User: The target is the GrdX protein from Synergistales, and the binder is an antibody Fv with a heavy and a light chain. Residues are numbered sequentially along each chain as shown.

Target sequence: MKVISNNPLVIEKMENTFFVEGTPLDVLLEVRKHLGSGDRLVSMPLPANQRLFMNPYRSIVVDEHSAGLSMKSMQLLENAIERFRMQAFNRSSDAEKDFALMDLEQVLTVLKAM

Starting design, heavy then light: VH: EVKLLESGPGLVQPSQTLSLTCTVSGFSLTKYRISWVRQPPGKGLEWIAAIGPGGWEEYNSALKSRLSINRDTSKSQVFLKMNSLQTEDTAIYFCTRRFNPDEKSYWGPGTMVTVSS VL: DIQMTQSPPSLSASLGDKVTITCQASQDVYNLLAWYQQKPGKAPRQLIRYASKLDLGTPSRFSGSGSGRDFSFSISNVASEDIASYYCLQYFSGSTFGAGTKLEIK

Co-folded model of the target and the binder:
Amino acid sequence: MKVISNNPLVIEKMENTFFVEGTPLDVLLEVRKHLGSGDRLVSMPLPANQRLFMNPYRSIVVDEHSAGLSMKSMQLLENAIERFRMQAFNRSSDAEKDFALMDLEQVLTVLKAM
Amino acid sequence: EVKLLESGPGLVQPSQTLSLTCTVSGFSLTKYRISWVRQPPGKGLEWIAAIGPGGWEEYNSALKSRLSINRDTSKSQVFLKMNSLQTEDTAIYFCTRRFNPDEKSYWGPGTMVTVSS
Amino acid sequence: DIQMTQSPPSLSASLGDKVTITCQASQDVYNLLAWYQQKPGKAPRQLIRYASKLDLGTPSRFSGSGSGRDFSFSISNVASEDIASYYCLQYFSGSTFGAGTKLEIK
């Protein structure tokens, strides 16, 4: 498993991460490159709730052991990219740590369910 | 080689402000979390504060109103200030670098702070 | 803050015994829990990360288990060099040490 993320808490606390500078959209665009090399989505690229969708931090779990291109993963990702192109994100410095922790929790929940 | 070294005043009086410095070498403060941990004589470890690679701060909530952490990345130094000292703040104060994946944690030797009239 | 309740506060063991120390968190910390050893007069040393992953250089007789709120740390085949205090640390949100367990060898 690999975690593609712009979240400094995820990079600090988790193994096998790929850091992306930028916005959640930049993370999804990087995930697209990894899916193009044969990785498969484990996380849903659209968040389960509005608070995660508005979060300036986004982490996506992928499976590195997939052989070949996953069309289902690509379709899910392209839909998420379109949604994120239209989205404004929260940028409050007072809330940045809370947002980073919230994103870390969703990664931990995904990995726990496996 | 990774090293951390604490420096501080040794003896201070109640109500004064403690100023501690952690000087690091062998790594960049922009890449690692530095924490302060204290240990009163004969007692357990207590986490106090940390500053992460991005510069965001965390504090032990019981002490937060008296604490300030900051850093100078160009001088490889992390600073801790604690206001309104009391005798129960007497402890060894350590700075430590949190592990990152594939890397171990590192600790300084600690510096003793005695709060006494 | 997240509270960590560590027990027992002290243990007395014979060489070769197995001992177990527990920590309980006041809320879910997932697997973001470490175990530390501190010998008298020295800085602490991390033995275990991610609840169960041995750090490089940690003898295999040390083990950790658990997730969520309940965690265990065990020493199999206790040796004289294991005389120390042991602490859990949650590092999910801020950090919190347990109160510690002092291990003595008979």

Structures and binding verdicts alike come from computation, not from measurement. The first mutant carries two swaps in the third heavy CDR loop, heavy Phe99→Ser and heavy Pro101→Arg. Does it leave predicted binding unchanged?

Advisor: In the starting design, heavy Phe99 has no steady contact with the target, and heavy Pro101 rests against target Glu15. Yes, predicted binding is about unchanged. The side chain of Ser99 now hydrogen-bonds to the backbone of target Glu12, and that of Arg101 to the backbone of target Ile11. The new polar contacts may simply offset the lost one with Glu15. The starting design remains the best design so far.

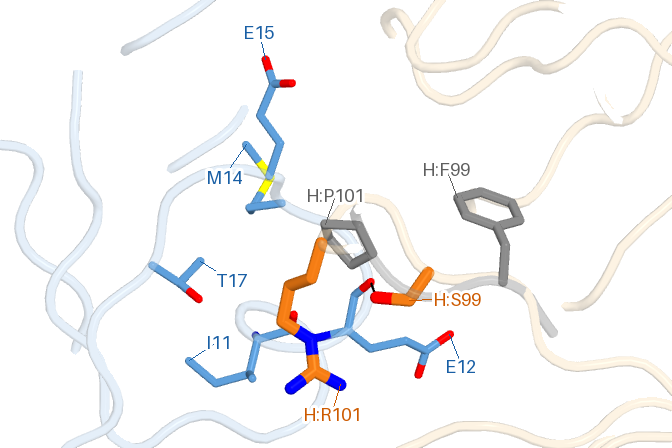
Heavy Phe99→Ser and heavy Pro101→Arg near target Ile11, Glu12, Met14, Glu15 and Thr17, with old side chains gray, new ones orange and target residues blue. Dashes in these pictures mark polar contacts in a single prediction; the text goes by what most predictions agree on, which may be fewer bonds.

User: The second mutant changes the light chain: light Lys53→Ala in the second CDR loop and light Phe92→Tyr in the third. Should it be considered a predicted downgrade from the best design so far?

Advisor: Light Lys53 forms a salt bridge with target Glu15, while light Phe92 lies against target Leu101, Leu104, Glu105 and Leu108. Yes, a large predicted downgrade. The model no longer places either new residue reliably, so there are no new contacts to read. Alanine cannot replace lysine's charge opposite Glu15, which may contribute, but the two swaps can't be separated. Neither is kept.

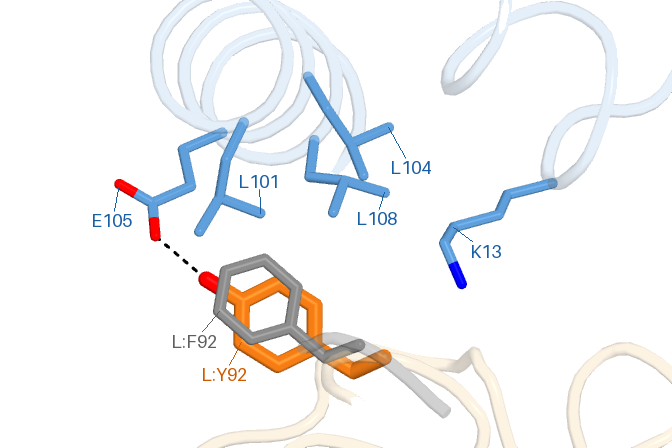
Light Phe92→Tyr near target Lys13, Leu101, Leu104, Glu105 and Leu108.

User: Next is a single swap in the second heavy CDR loop, heavy Pro53→Leu. Is this mutant predicted to lose or gain affinity relative to the best design so far?

Advisor: Heavy Pro53 only grazes target Glu12. The mutant is predicted to gain affinity. Leu53 reaches target Pro8, Ile11 and Glu12, although heavy Pro101 lets go of Glu15. The likely reason is that a larger greasy side chain suits the nonpolar Pro8 and Ile11. Leu53 is carried forward, and this mutant becomes the best design so far.

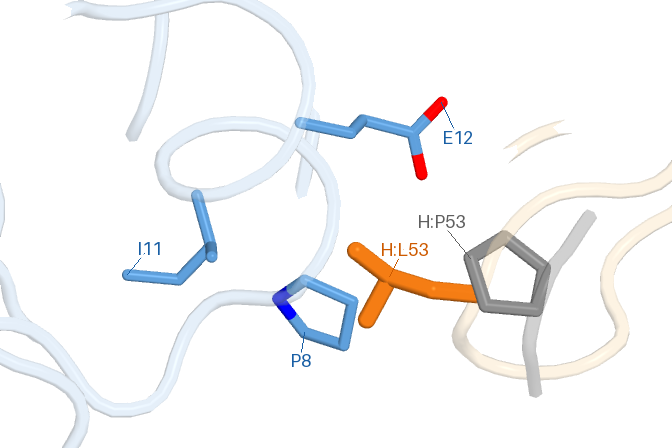
Heavy Pro53→Leu near target Pro8, Ile11 and Glu12.

User: On that design, take light Tyr91→Arg, in the third light CDR loop. Does this swap leave predicted binding unchanged?

Advisor: Light Tyr91 hydrogen-bonds to target Lys13 through its own backbone. No, predicted binding goes down. The backbone bond survives, and heavy Pro101 even gains contact with target Met14 and Glu15, but light Leu32 loses its contact with Lys13. Perhaps a second positive charge near Lys13 is unwelcome, though the contacts alone don't prove it. Tyr91 stays.

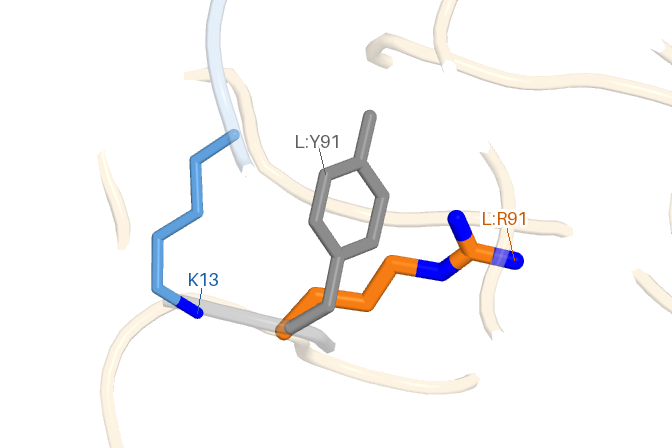
Light Tyr91→Arg near target Lys13.

User: Now heavy Asn100→Gln, in the third heavy CDR loop. Should this mutant be considered a predicted downgrade from the best design so far?

Advisor: Heavy Asn100 makes only slight contact with target Ile11 and Glu12. No, the prediction is essentially a lateral move. Gln100 grazes Ile11 and nothing else. Both side chains are polar amides, and neither has much of a grip here, which fits the flat result. Asn100 stays.

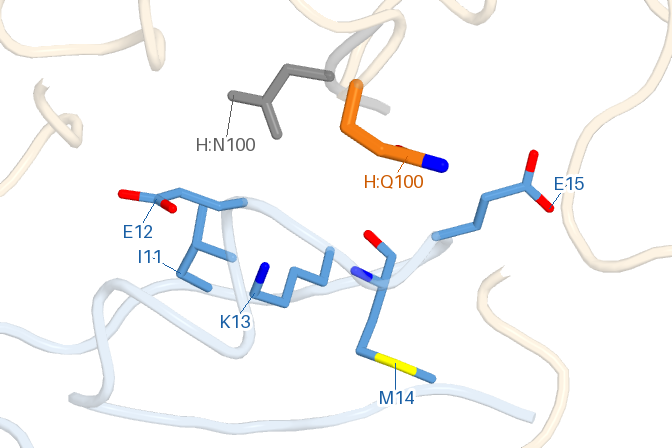
Heavy Asn100→Gln near target Ile11, Glu12, Lys13, Met14 and Glu15.

User: The next mutant pairs heavy Arg33→Gly, in the first heavy CDR loop, with heavy Trp56→Phe, in the second. Is it predicted to lose or gain affinity?

Advisor: Heavy Arg33 has a salt bridge with target Glu12 but also sits near the like-charged Lys13. Heavy Trp56 covers target Pro8, Leu9, Tyr57, Glu96, Lys97 and Ala100. Neither: predicted affinity is about the same. Phe56 keeps all six of those contacts, while Gly33 hardly meets Glu12. Heavy Arg98 picks up a salt bridge with Glu12, which may make up for the one Arg33 gave. The best design so far keeps Arg33 and Trp56.

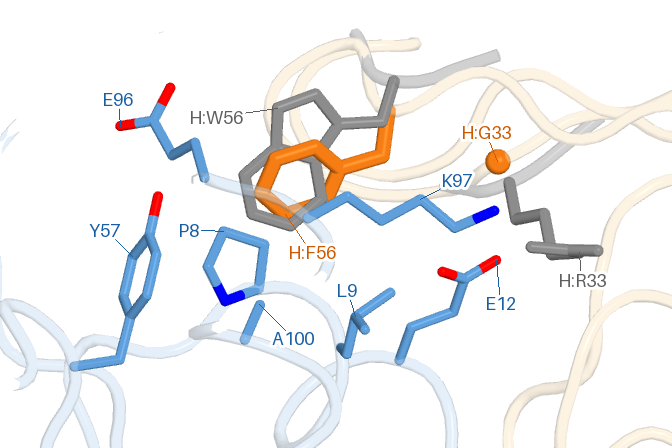
Heavy Arg33→Gly and heavy Trp56→Phe near target Pro8, Leu9, Glu12, Tyr57, Glu96, Lys97 and Ala100.

User: Then try heavy Trp56→Gln alone. Does that leave predicted binding unchanged?

Advisor: The residue replaced is the same Trp56, with its six target contacts. No, predicted binding goes down. Gln56 holds on to Pro8 only. Glutamine is smaller and polar, so it probably can't cover the surface that an aromatic ring does. Trp56 stays.

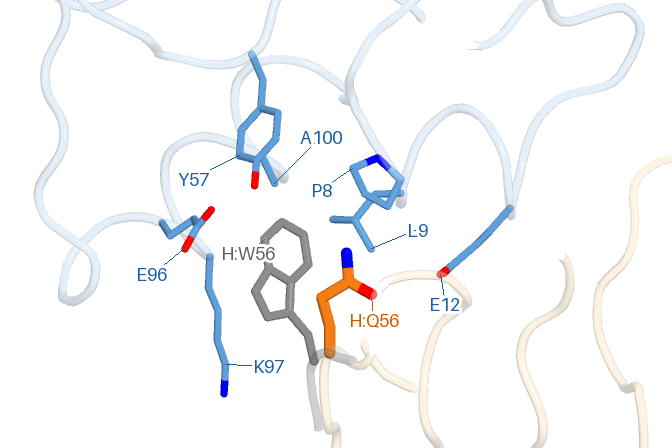
Heavy Trp56→Gln near target Pro8, Leu9, Glu12, Tyr57, Glu96, Lys97 and Ala100.

User: What about heavy Trp56→Glu together with heavy Arg33→Tyr? Should that mutant be considered a predicted downgrade from the best design so far?

Advisor: Trp56 has the broad contact already described, and Arg33 has its salt bridge with target Glu12. Yes, a large predicted downgrade. Glu56 touches only Pro8, and Tyr33 still meets Glu12 but without the salt bridge. Losing the aromatic ring at 56 is a likely contributor, though the pair doesn't show how much each swap costs. Both originals stay.

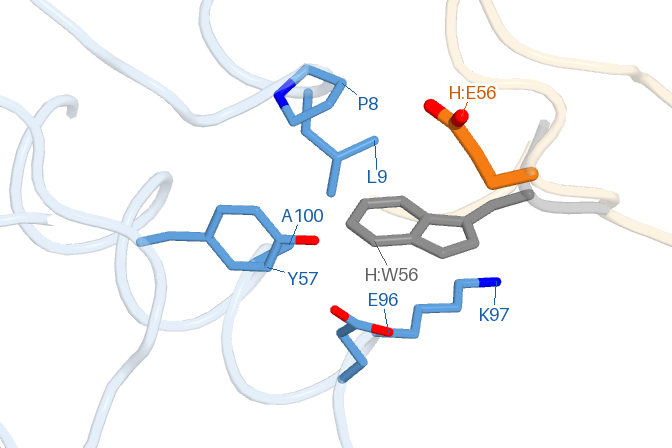
Heavy Trp56→Glu near target Pro8, Leu9, Tyr57, Glu96, Lys97 and Ala100.

User: Return to position 53 with heavy Leu53→Gly alone. Is this mutant predicted to lose or gain affinity relative to the best design so far?

Advisor: Heavy Leu53 lies against target Pro8, Ile11 and Glu12. The mutant is predicted to lose affinity. Gly53 has no steady target contact, and the contact heavy Pro101 regains with Glu15 doesn't rescue it. Glycine has no side chain to offer the nonpolar patch, which probably explains the drop. Leu53 stays.

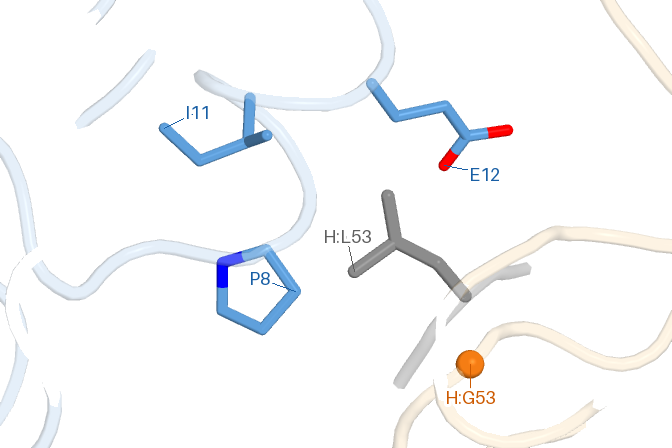
Heavy Leu53→Gly near target Pro8, Ile11 and Glu12.

User: Now four swaps at once: heavy Leu53→Ile, heavy Asp102→Gly, light Leu32→Arg and light Arg49→His. Does this mutant leave predicted binding unchanged?

Advisor: Leu53 has the contacts just named, and heavy Asp102 has no steady one. Light Leu32, in the first light CDR loop, touches target Lys13 and Leu108, and light Arg49, a framework residue, forms a salt bridge with target Glu15. No, predicted binding goes down, and by a lot. None of the new residues is placed reliably. Arg32 would put a positive charge beside Lys13, a possible problem, but four swaps together can't be untangled. All four are dropped.

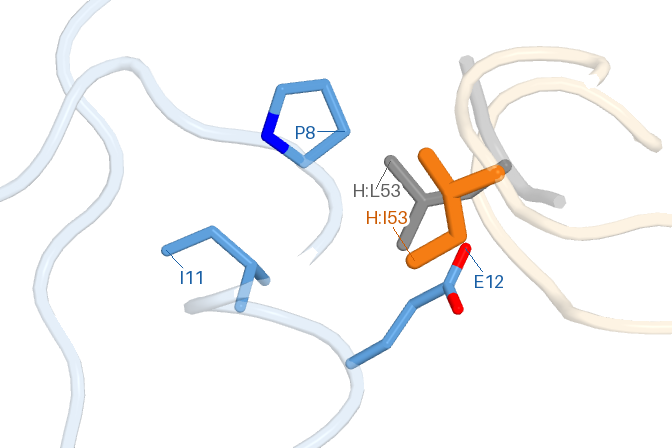
Heavy Leu53→Ile near target Pro8, Ile11 and Glu12.

User: Another set of four, all heavy: Leu53→Pro, Gly54→Asp, Trp56→Tyr and Phe99→Lys. Should this mutant be considered a predicted downgrade from the best design so far?

Advisor: Leu53 and Trp56 hold the broad contacts described above, while heavy Gly54 grazes target Pro8 and heavy Phe99 grazes Glu12. Yes, a large predicted downgrade. The model again gives no dependable position for the new residues. Going back to proline gives up the leucine that helped earlier, which may be part of it, but the rest can't be assigned. All four are dropped.

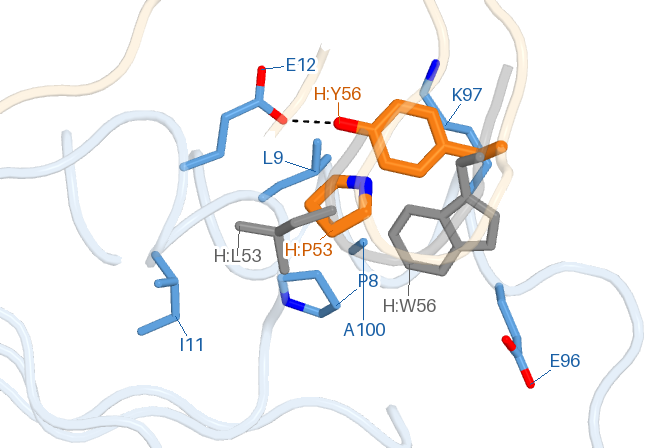
Heavy Leu53→Pro and heavy Trp56→Tyr near target Pro8, Leu9, Ile11, Glu12, Glu96, Lys97 and Ala100.

User: Next come heavy Trp56→His, heavy Asn100→Arg, light Leu32→Pro and light Tyr50→Phe. Is this mutant predicted to lose or gain affinity?

Advisor: Besides Trp56 and the lightly engaged Asn100, this changes light Leu32, which touches target Lys13 and Leu108, and light Tyr50, in the second light CDR loop. The side chain of Tyr50 hydrogen-bonds to the backbone of target Lys13 and Glu15. The mutant is predicted to lose a great deal of affinity. No new contact can be read with any trust. Phenylalanine lacks the hydroxyl needed for Tyr50's hydrogen bonds, one possible cost among four swaps. None is kept.

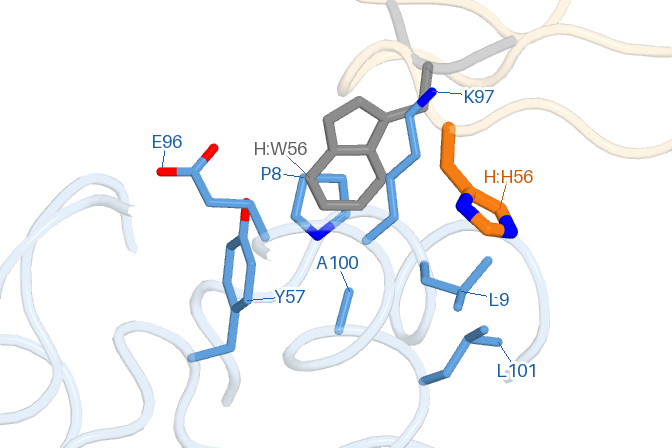
Heavy Trp56→His near target Pro8, Leu9, Tyr57, Glu96, Lys97, Ala100 and Leu101.

User: Take heavy Arg33→Gly, heavy Trp56→Tyr, heavy Pro101→Gln and light Phe92→Tyr together. Does this mutant leave predicted binding unchanged?

Advisor: Arg33, Trp56 and Phe92 have the contacts already given, and heavy Pro101 has no steady one in this design. No, predicted binding goes down. Tyr56 keeps Pro8, Leu9 and Lys97 but loses Tyr57, Glu96 and Ala100. Tyr92 keeps the three leucines but not Glu105, Gly33 hardly meets Glu12, and Gln101 gains a hydrogen bond to target Thr17. The reduced contact at 56 may outweigh that new bond, though no single swap can be blamed. All four are dropped.

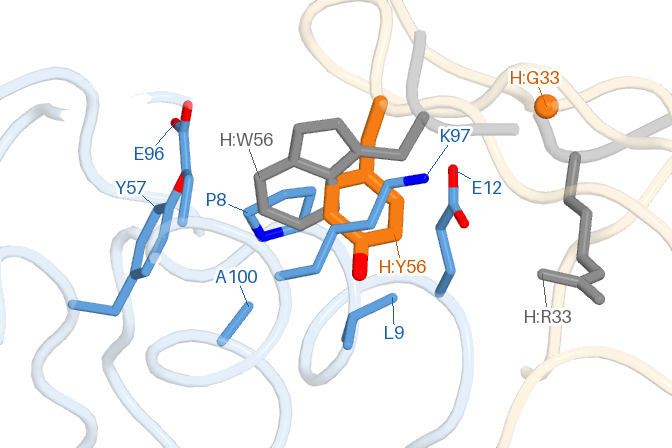
Heavy Arg33→Gly and heavy Trp56→Tyr near target Pro8, Leu9, Glu12, Tyr57, Glu96, Lys97 and Ala100.

User: And heavy Arg33→Gly with light Tyr30→Ser, in the first light CDR loop? Should this mutant be considered a predicted downgrade from the best design so far?

Advisor: Light Tyr30 hydrogen-bonds to target Glu105 and lies against Leu108, and Arg33 has its salt bridge with Glu12. Yes, a large predicted downgrade. Ser30 only grazes Leu108. Heavy Arg98 gains a salt bridge with Glu12, but light Arg49 loses its own with Glu15. Serine is much smaller than tyrosine, so the loss at 30 is a reasonable suspect, though this pair doesn't isolate it. Both originals stay.

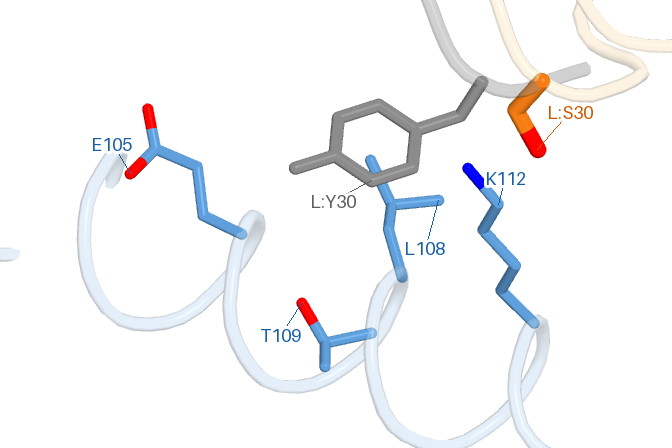
Light Tyr30→Ser near target Glu105, Leu108, Thr109 and Lys112.

User: Four more together: heavy Arg33→Ser, heavy Trp56→Phe, heavy Arg98→Ser and light Tyr91→Phe. Is this mutant predicted to lose or gain affinity relative to the best design so far?

Advisor: Heavy Arg33 and heavy Arg98 both sit near the like-charged target Lys13, and Arg33 also pairs with Glu12. Trp56 has its six contacts, and light Tyr91 its backbone bond to Lys13. The mutant is predicted to gain affinity. Phe56 keeps all six contacts, Phe91 keeps the backbone bond, Ser33 still touches Glu12, and heavy Pro101 meets Met14 and Glu15. Light Arg49 loses its salt bridge with Glu15. Removing two positive charges near Lys13 may help, but the credit belongs to the set. All four swaps are carried forward in the new best design so far.

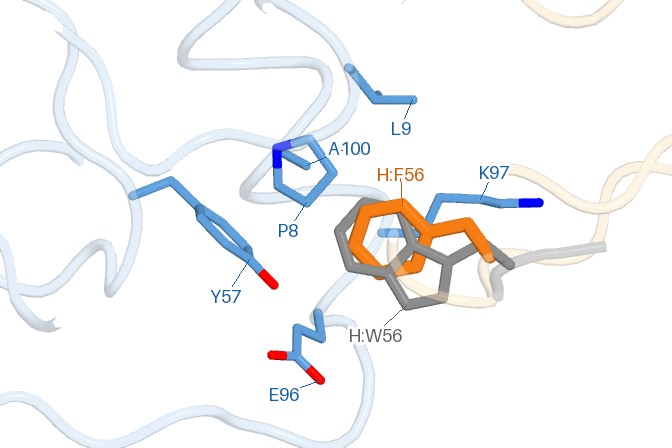
Heavy Trp56→Phe near target Pro8, Leu9, Tyr57, Glu96, Lys97 and Ala100.

User: On that design, combine heavy Phe99→Gly with light Ser93→Asp, in the third light CDR loop. Does this mutant leave predicted binding unchanged?

Advisor: Heavy Phe99 grazes target Glu12, and light Ser93 grazes Leu101. No, predicted binding goes up. Asp93 forms a salt bridge with target Lys97 and rests against Leu101, while Gly99 has no steady contact. Heavy Glu58 also gains salt bridges with Lys13 and Lys97, though heavy Glu57 loses its backbone bond to Lys97. Negative charge facing these lysines is the likely benefit, but the two swaps were not separated. Both are carried forward.

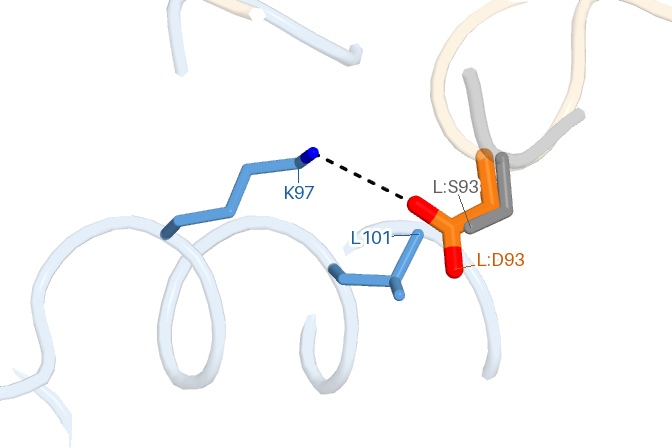
Light Ser93→Asp near target Lys97 and Leu101.

User: Which design is the best overall, and how does it compare with the start?

Advisor: This last mutant is, and it is predicted to bind far better than the starting design. It carries heavy Arg33→Ser, Pro53→Leu, Trp56→Phe, Arg98→Ser and Phe99→Gly, plus light Tyr91→Phe and Ser93→Asp.

Best design, heavy then light: VH: EVKLLESGPGLVQPSQTLSLTCTVSGFSLTKYSISWVRQPPGKGLEWIAAIGLGGFEEYNSALKSRLSINRDTSKSQVFLKMNSLQTEDTAIYFCTRSGNPDEKSYWGPGTMVTVSS VL: DIQMTQSPPSLSASLGDKVTITCQASQDVYNLLAWYQQKPGKAPRQLIRYASKLDLGTPSRFSGSGSGRDFSFSISNVASEDIASYYCLQFFDGSTFGAGTKLEIK

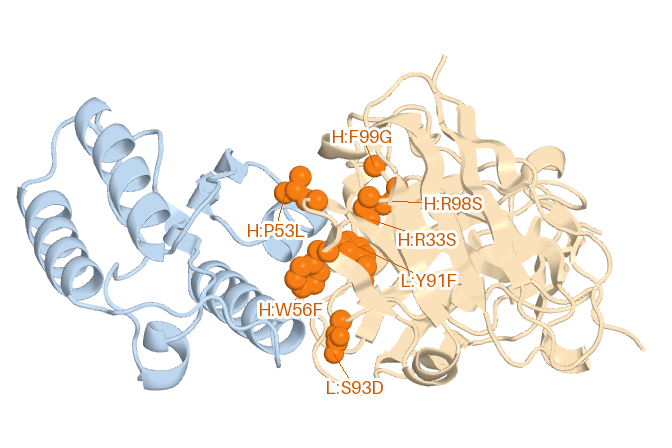
The whole final complex, with the target pale blue, the binder pale orange and the side chains that differ from the start as orange spheres.

User: So what does this target want from a binder?

Advisor: The predictions favor greasy side chains from the heavy chain's second CDR loop. At heavy 53, leucine suits Pro8 and Ile11: it beat proline and glycine in single swaps, while isoleucine was tried only within a losing group. At heavy 56, they favor a large aromatic. Phenylalanine keeps tryptophan's contacts, glutamine alone is worse, and glutamate, tyrosine and histidine appear only in losing combinations.

On the light chain, they favor keeping Tyr30 near Glu105 and Leu108, and Phe92 against the Leu101, Leu104 and Leu108 patch. Replacements at both fared badly, though always in company. Leu32, Tyr50 and Lys53 also look worth keeping, on similarly mixed evidence.

Charge should complement the target. Acidic residues suit Lys13 and Lys97, as heavy Glu58 and light Asp93 suggest, and light Lys53 suits Glu15. Extra positive charge near Lys13 is best avoided: arginine at light 91 is predicted to hurt, while phenylalanine is accepted within a winning set. Heavy 33 can be small in some settings, since serine sits in the best design, but glycine there had mixed company and mixed results. The tip of the heavy chain's third loop, around 99 to 101, seems more forgiving, so the predictions favor spending effort elsewhere first.